The binder covers a largely hydrophobic patch on a Knr4/Smi1-like domain-containing protein from Methylobacteriaceae. A target helix runs through this patch, flanked by strand residues and by loops bearing acidic side chains. The binder, a 64-residue minibinder, lays two helices across it. All structures and binding effects described here come from modelling, and none is an experimental observation.

Target sequence: MWDSVFRELRPGLTSSETDLARAEAELGFPLPQSYRNFAQSCGAGRIGGHLRIFTPVPVEAADLGSRAHLISHGVALALDGLRDEDSDEPHRFTIEGDADAGLMERACFFGQTERGDFLFFDVTPGFPEYDIWVLCADLETVHFGGADLPTFLRGLQGLEILHILGDGEGPLPATFVGDDAAALEQLGATDS

Starting binder: QKFESDIEELEEVQKEAKKIYDELKEELEESGDSGEESEAKVKREKKFVKKLILRVLHRLLRRA

Here is the predicted structure of the unmutated complex.
Amino acid sequence: MWDSVFRELRPGLTSSETDLARAEAELGFPLPQSYRNFAQSCGAGRIGGHLRIFTPVPVEAADLGSRAHLISHGVALALDGLRDEDSDEPHRFTIEGDADAGLMERACFFGQTERGDFLFFDVTPGFPEYDIWVLCADLETVHFGGADLPTFLRGLQGLEILHILGDGEGPLPATFVGDDAAALEQLGATDS
Amino acid sequence: QKFESDIEELEEVQKEAKKIYDELKEELEESGDSGEESEAKVKREKKFVKKLILRVLHRLLRRA
Repeated sequence: MWDSVFRELRPGLTSSETDLARAEAELGFPLPQSYRNFAQSCGAGRIGGHLRIFTPVPVEAADLGSRAHLISHGVALALDGLRDEDSDEPHRFTIEGDADAGLMERACFFGQTERGDFLFFDVTPGFPEYDIWVLCADLETVHFGGADLPTFLRGLQGLEILHILGDGEGPLPATFVGDDAAALEQLGATDS
Repeated sequence: QKFESDIEELEEVQKEAKKIYDELKEELEESGDSGEESEAKVKREKKFVKKLILRVLHRLLRRA
């Protein structure tokens, strides 16, 4: 399966069924099937030299739940901190794709790009897969990325990347280079 | 505990940035200046504050 997505595939620390169950309990909704499969087969690592998908791992700083929460909180602070206290208007995003007004309220972040874009699921419990979207680094534009994880990743390897990530990106190489537990334990230690 | 410390850092940066923004907004209101230049200055300060918070967020997320 992932051998058809990645030409070079070096797995990292993979997620156990226990890790997945813990993540779903913390999040309050089931993880989509293709993402669960990715987390169990490929694990933590770098995709196409450009992006990372966070997965459930026992290393707290690298764990999906921790990173999703940090991104959600930081984005909210970035958008909210300058809101006029007399205004209750929500921030408006430019949406490039087919979405309703609830898209951002259902978002669960699960990854990031090297240039600062964030990847998120449009969480729709009851479906086996959630649509994948990209919140661009300036927090102004949101792009549809694909209907499941393999489709999203294949789109980044072709010309669809221009619509998914915008101008300035050419197709990504079909590579996955995993991080082992020692690499994940170094999260945050290198900034001293 | 690193995760909790990271959340606290983001909140402190936002608090400091919001304090600066509120002071600017009050200064402009007290002067009675509501022209295009004052609105542009406020918008530039909002943009700077957003960029600062995002810079800190990305630093906290950086994992090679």

Each mutant is built on and compared with the incumbent, the best design so far, which stays in place unless a mutant surpasses it.

Asp6→Glu, in the binder's first helix, leaves predicted affinity about the same. Both side chains only graze the target's Leu70, and a longer acid presumably has little to offer a leucine.

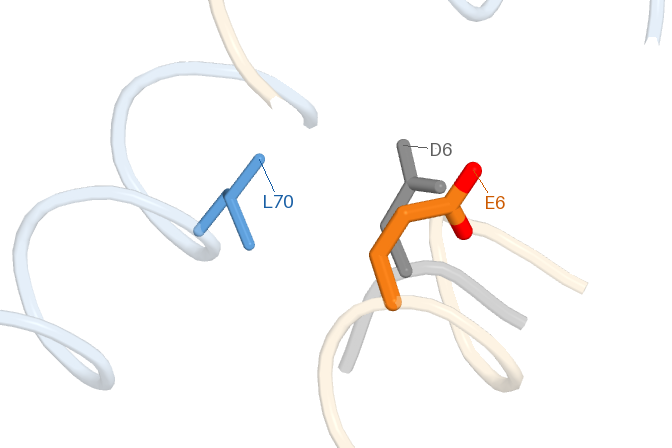
Asp6→Glu beside the target's Leu70, with the old side chain gray, the new one orange and target residues blue. Only one of the repeated predictions is pictured each time, with dashes for its possible hydrogen bonds; the description keeps to bonds found in a majority of the models.

Asp6→Phe/Lys50→His is predicted to diminish binding greatly. Lys50, in the second helix, had formed a salt bridge with the target's Glu140 and a hydrogen bond to the backbone of Asp138. Histidine is shorter and mostly uncharged, but the mutant cannot be placed reliably on the target, and neither substitution can be blamed alone.

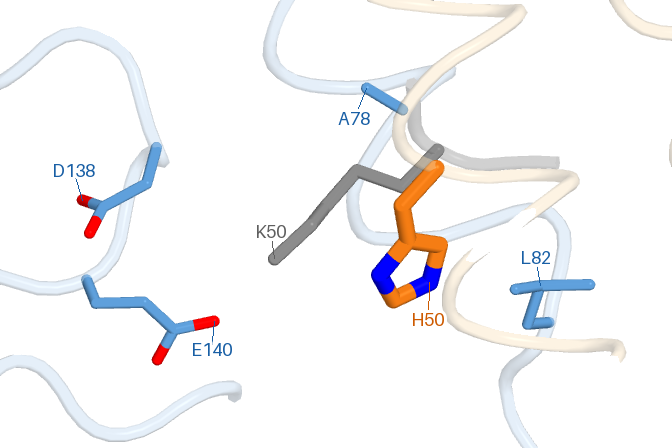
Lys50→His laid onto the incumbent's pose, with the target's Ala78, Leu82, Asp138 and Glu140.

With Lys18→Arg, in the first helix, predicted binding hardly moves. A glancing contact with the target's Gly81 becomes one with Asp80, so the retained positive charge appears to find no firm partner.

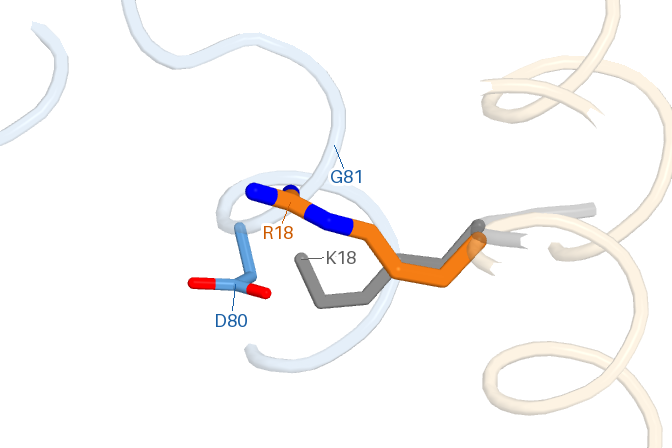
Lys18→Arg near the target's Asp80 and Gly81.

Glu45→Asp/Leu54→Phe, both in the second helix, makes a far poorer predicted binder. Position 45 loses only a faint touch on the target's Leu82. Leu54 had rested on the target's Ala78 and Leu139, whereas phenylalanine meets Phe118, Ala137 and Leu139, and the binder's Ile53 comes away from Leu77. The ring may be too bulky, although the pair does not isolate its effect.

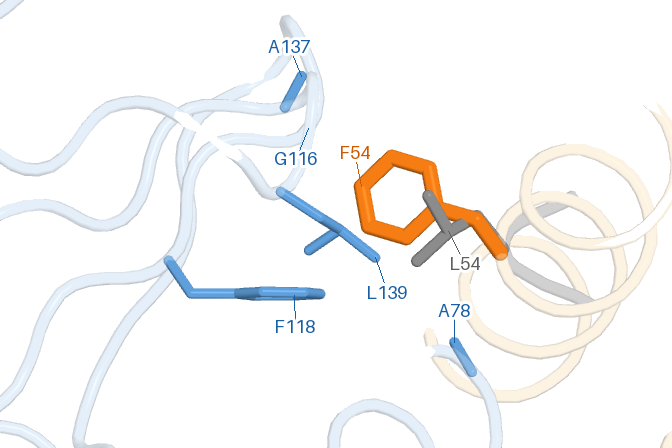
Leu54→Phe among the target's Ala78, Phe118, Ala137 and Leu139.

Predicted affinity falls with Leu57→Val. This second-helix leucine sits centrally, against the target's Leu70, Ile71, Gly74 and Phe118. Valine keeps only Gly74 and Phe118, probably being too short to fill the hollow beside the glycine.

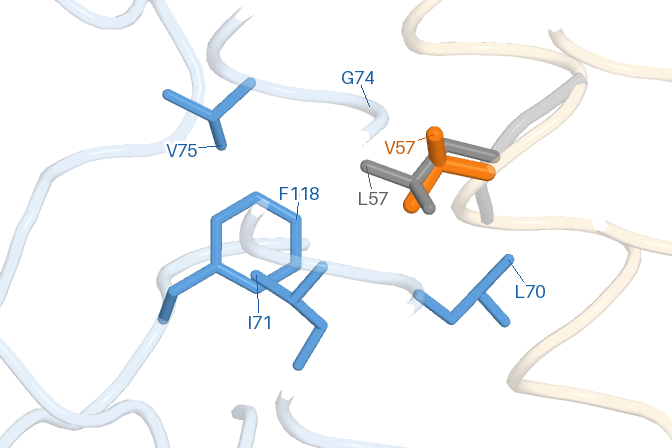
Leu57→Val with the target's Leu70, Ile71, Gly74 and Phe118.

Lys50→His/Leu57→Phe is expected to hurt severely. No dependable pose emerges, so the new contacts are unknown. Phenylalanine could crowd the site that leucine fills, but both mutants carrying His50 fare badly, and the histidine may be responsible instead.

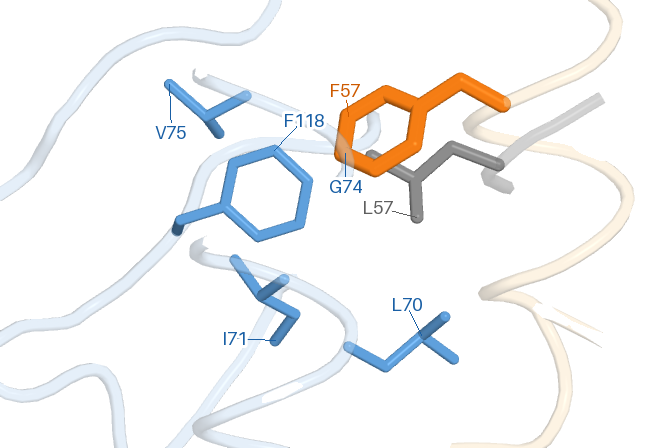
Leu57→Phe with the target's Leu70, Ile71, Gly74 and Phe118.

Gln1→Ser is predicted to boost binding, and this mutant becomes the incumbent. At the binder's amino terminus, glutamine had brushed the target's Glu60, while serine makes no persistent contact in this model. The contacts do not explain the gain.

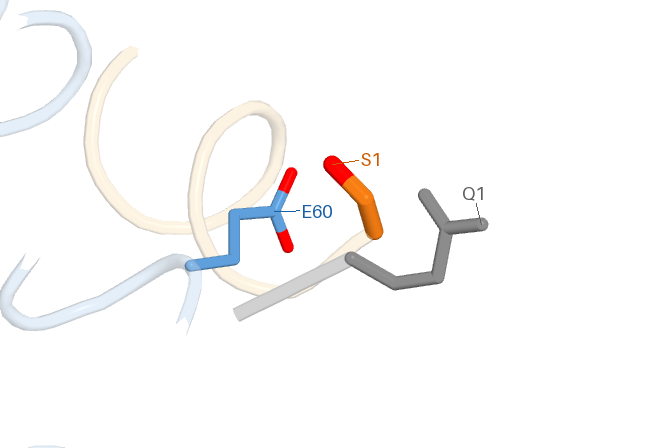
Gln1→Ser near the target's Glu60.

Glu11→Ala gives a poorer predicted binder. From the first helix, glutamate had lain against the target's His73 and hydrogen-bonded to it. Alanine just reaches Leu77 and cannot supply that bond, which plausibly accounts for the loss.

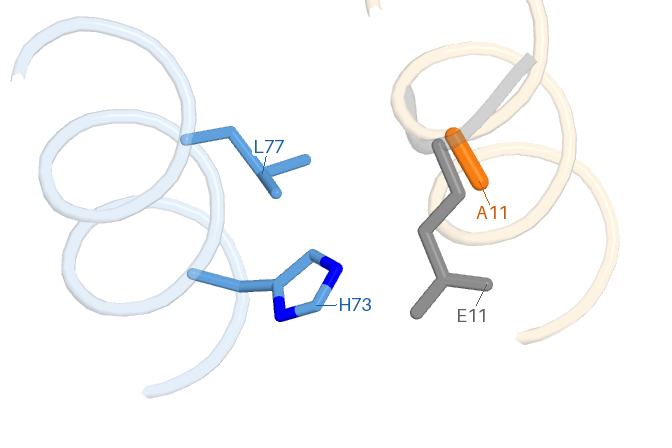
Glu11→Ala with the target's His73 and Leu77.

Ile53→Thr, in the second helix, is expected to hurt. Threonine still contacts the target's Leu77 and Ala78, but a smaller, more polar side chain probably covers them less well. The binder's Lys46 and Lys50 also lose their packing against the target's Leu82 and Leu139, respectively.

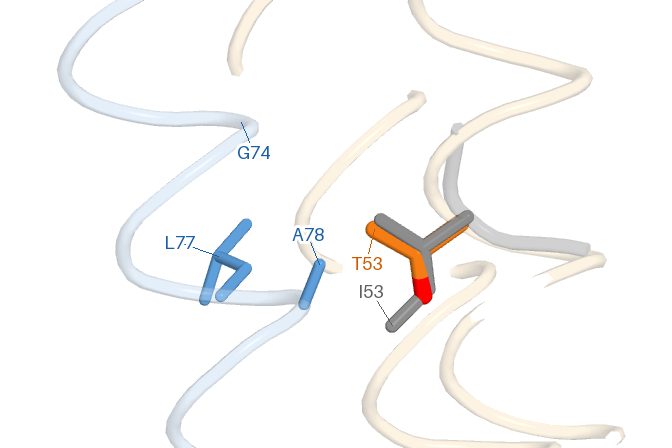
Ile53→Thr against the target's Leu77 and Ala78.

Lys2→Gln/Lys50→Ala makes no appreciable difference to predicted binding. Near the start of the first helix, position 2 gives up the target's Ala61 and Gly188 for a light touch on Thr190. Ala50 abandons the target's Asp138, Leu139 and Glu140 to lie against Ala78 and Leu82, while the binder's Lys25 gains a salt bridge to Glu85. The Lys50 salt bridge thus seems dispensable here, perhaps because other contacts compensate.

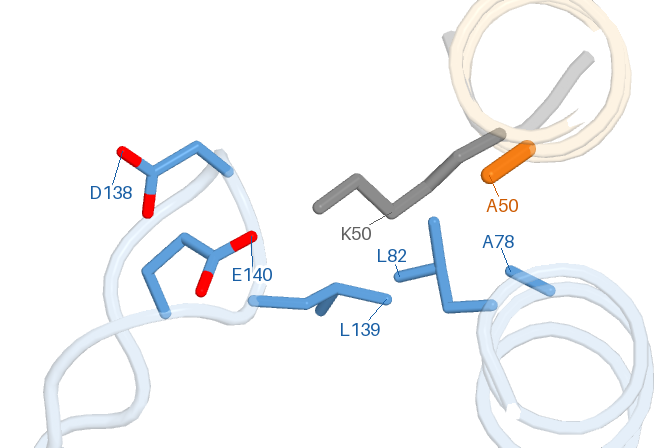
Lys50→Ala with the target's Ala78, Leu82, Asp138, Leu139 and Glu140.

Glu11→Lys is predicted to diminish binding. Like alanine, lysine loses the target's His73 and only skims Leu77. Since a short and a long side chain both fall behind, the missing feature is likely the carboxylate.

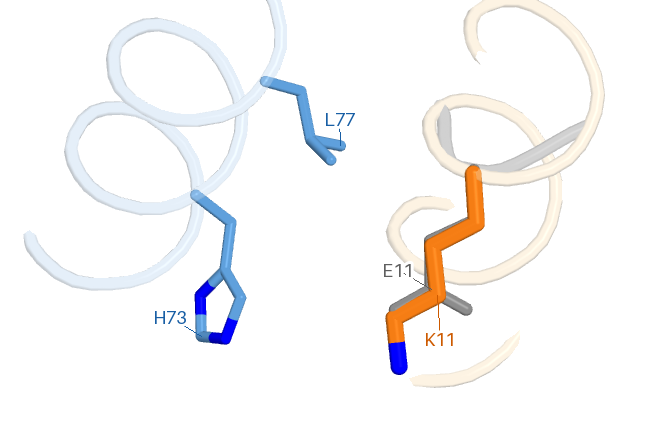
Glu11→Lys with the target's His73 and Leu77.

Predicted affinity rises with Lys46→Glu, which joins Ser1 in the new incumbent. Both side chains at this second-helix position lie against the target's Leu82. The gains appear in the binder's first helix, where Gln14 now hydrogen-bonds to the backbone of the target's Gly81 and Lys18 settles onto Leu82. The charge reversal may therefore act indirectly, by adjusting how the helices sit.

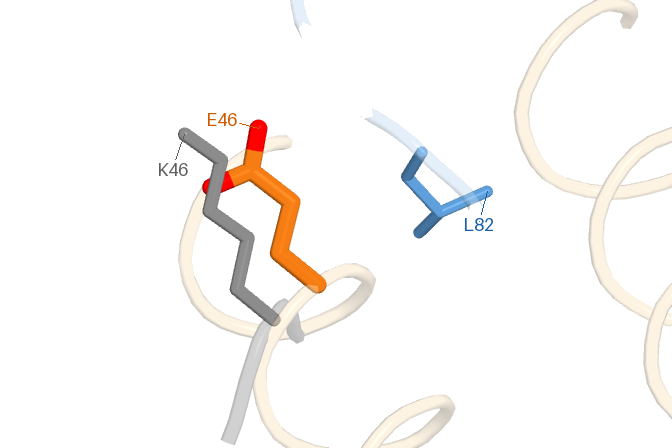
Lys46→Glu beside the target's Leu82.

Phe3→Thr/Glu11→Asp is a better predicted binder, and both first-helix substitutions are carried forward. Phenylalanine had covered the target's Ser66, His69 and Leu70. Threonine instead hydrogen-bonds to Glu60 and Ser66, and the binder's backbone at positions 2 and 3 also bonds to Glu60. Asp11 keeps the hydrogen bond to His73. An acid suits the free amide groups at the start of a helix, which may explain the gain, but neither substitution is tested alone.

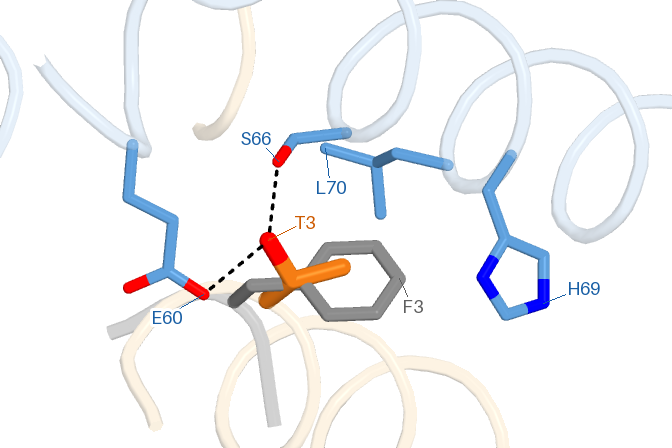
Phe3→Thr with the target's Glu60, Ser66, His69 and Leu70.

Leu61→Met/Arg63→Ala, at the end of the second helix and in the tail beyond, leaves predicted affinity essentially unchanged. Methionine keeps packing against the target's Arg67, Leu70 and Ile71, trades Phe118 for the target's Phe54 and Gln112, and loses the backbone bond to Arg67. Position 63 goes from no lasting contact to grazing Leu187 and Thr190. Bonds from the binder's amino terminus to Glu60 are also lost, so gains and losses may cancel.

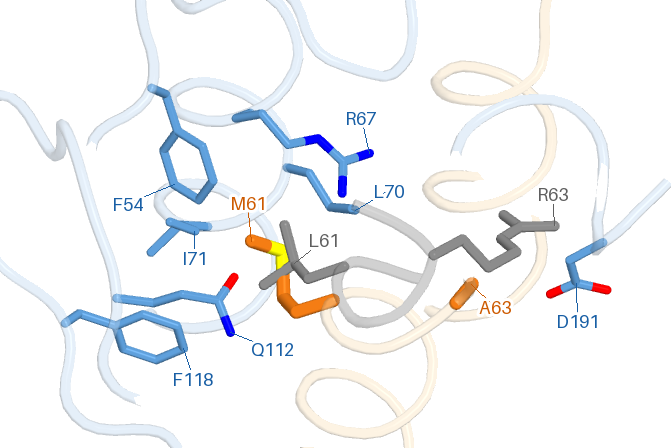
Leu61→Met/Arg63→Ala with the target's Phe54, Arg67, Leu70, Ile71, Gln112 and Phe118.

Ile7→Met, in the first helix, lowers predicted affinity. Both residues contact the target's His69, Leu70 and His73, although the binder's Leu60 now loses Leu70. The contacts say little more, but the branched, stiffer isoleucine may fit more snugly.

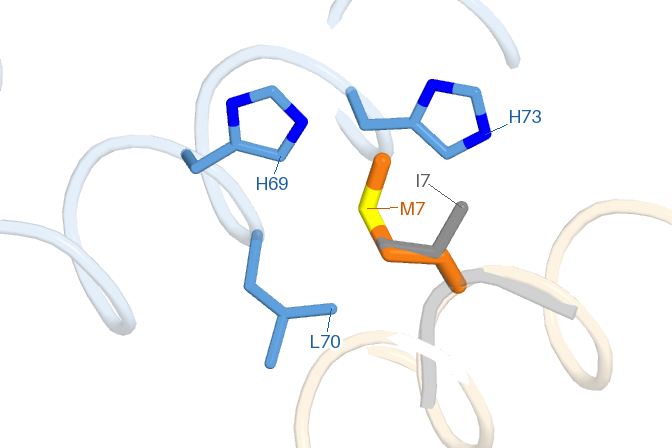
Ile7→Met against the target's His69, Leu70 and His73.

Glu46→Arg/Lys50→Ala is expected to hurt. Glu46 only grazes the target's Leu82 in the incumbent, whereas arginine forms a salt bridge with Glu85. Ala50 keeps Ala78 and gains Leu82 but releases Asp138, Leu139 and Glu140. The pose shifts, and the binder's Thr3 and Ile7 lose the target's Ser66 and Leu70, respectively. The new salt bridge seemingly fails to repay these losses.

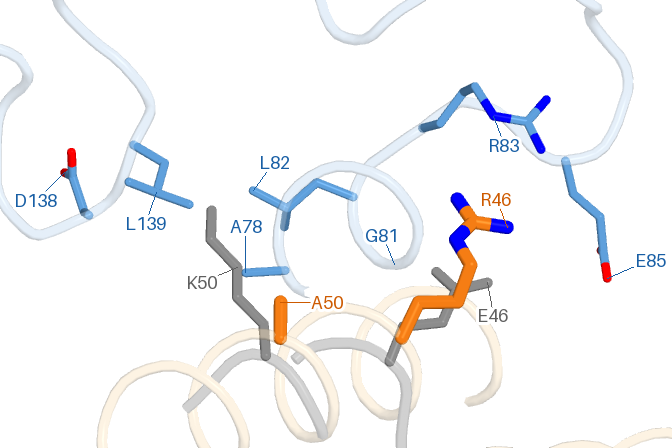
Glu46→Arg/Lys50→Ala with the target's Ala78, Leu82, Glu85, Asp138 and Leu139.

Predicted affinity falls with Glu46→Arg/His58→Met. Arginine here lies against the target's Leu82. In the second helix, His58 had covered the target's Gly116 and Phe118, and methionine retains only Gly116. Thr3 and Ile7 again lose Ser66 and Leu70. The recurrence suggests that Arg46 unsettles the interface, though the lost ring contact may contribute.

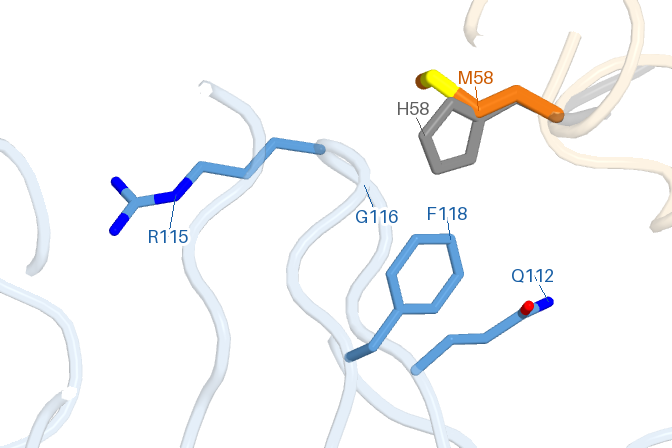
His58→Met with the target's Gly116 and Phe118.

The best design overall carries Gln1→Ser/Phe3→Thr/Glu11→Asp/Lys46→Glu. It is a far better predicted binder than the starting design, and its interface is modelled with confidence.

Final binder: SKTESDIEELDEVQKEAKKIYDELKEELEESGDSGEESEAKVKREEKFVKKLILRVLHRLLRRA

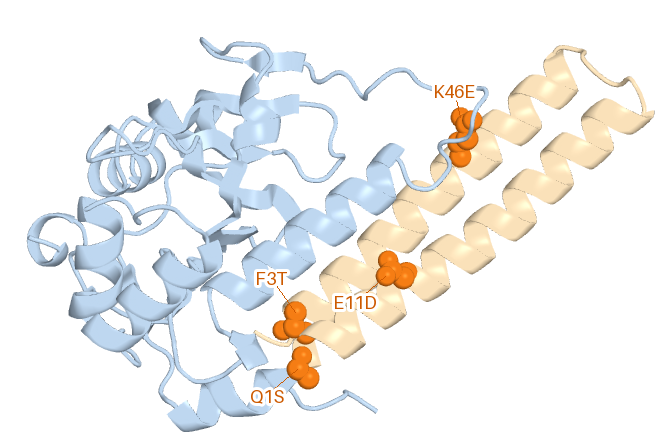
The final complex, with the target pale blue, the binder pale orange and side chains that differ from the start shown as orange spheres.

The predictions favor a binder that covers the target's helix, from Leu70 to Ala78, with closely fitted aliphatic side chains: isoleucine at binder positions 7 and 53, and leucine at 54 and 57. Leu60 and Leu61 extend this core, His58 lies against the target's Phe118, and Tyr21 and Val49 cover its Leu82. Around the core, the models favor an acid at position 11 for the target's His73, small hydroxyl-bearing residues at 1 and 3 near its Glu60 and Ser66, and glutamate at 46. Lys50 pairs with the target's Glu140, though alanine is tolerated there in one combination.

The predictions argue against shortening Leu57, making position 53 polar, placing methionine at 7 or removing the acid at 11. Phenylalanine at 6, 54 or 57, histidine at 50 and arginine at 46 are also best avoided, with less certainty, since each appears only alongside another substitution.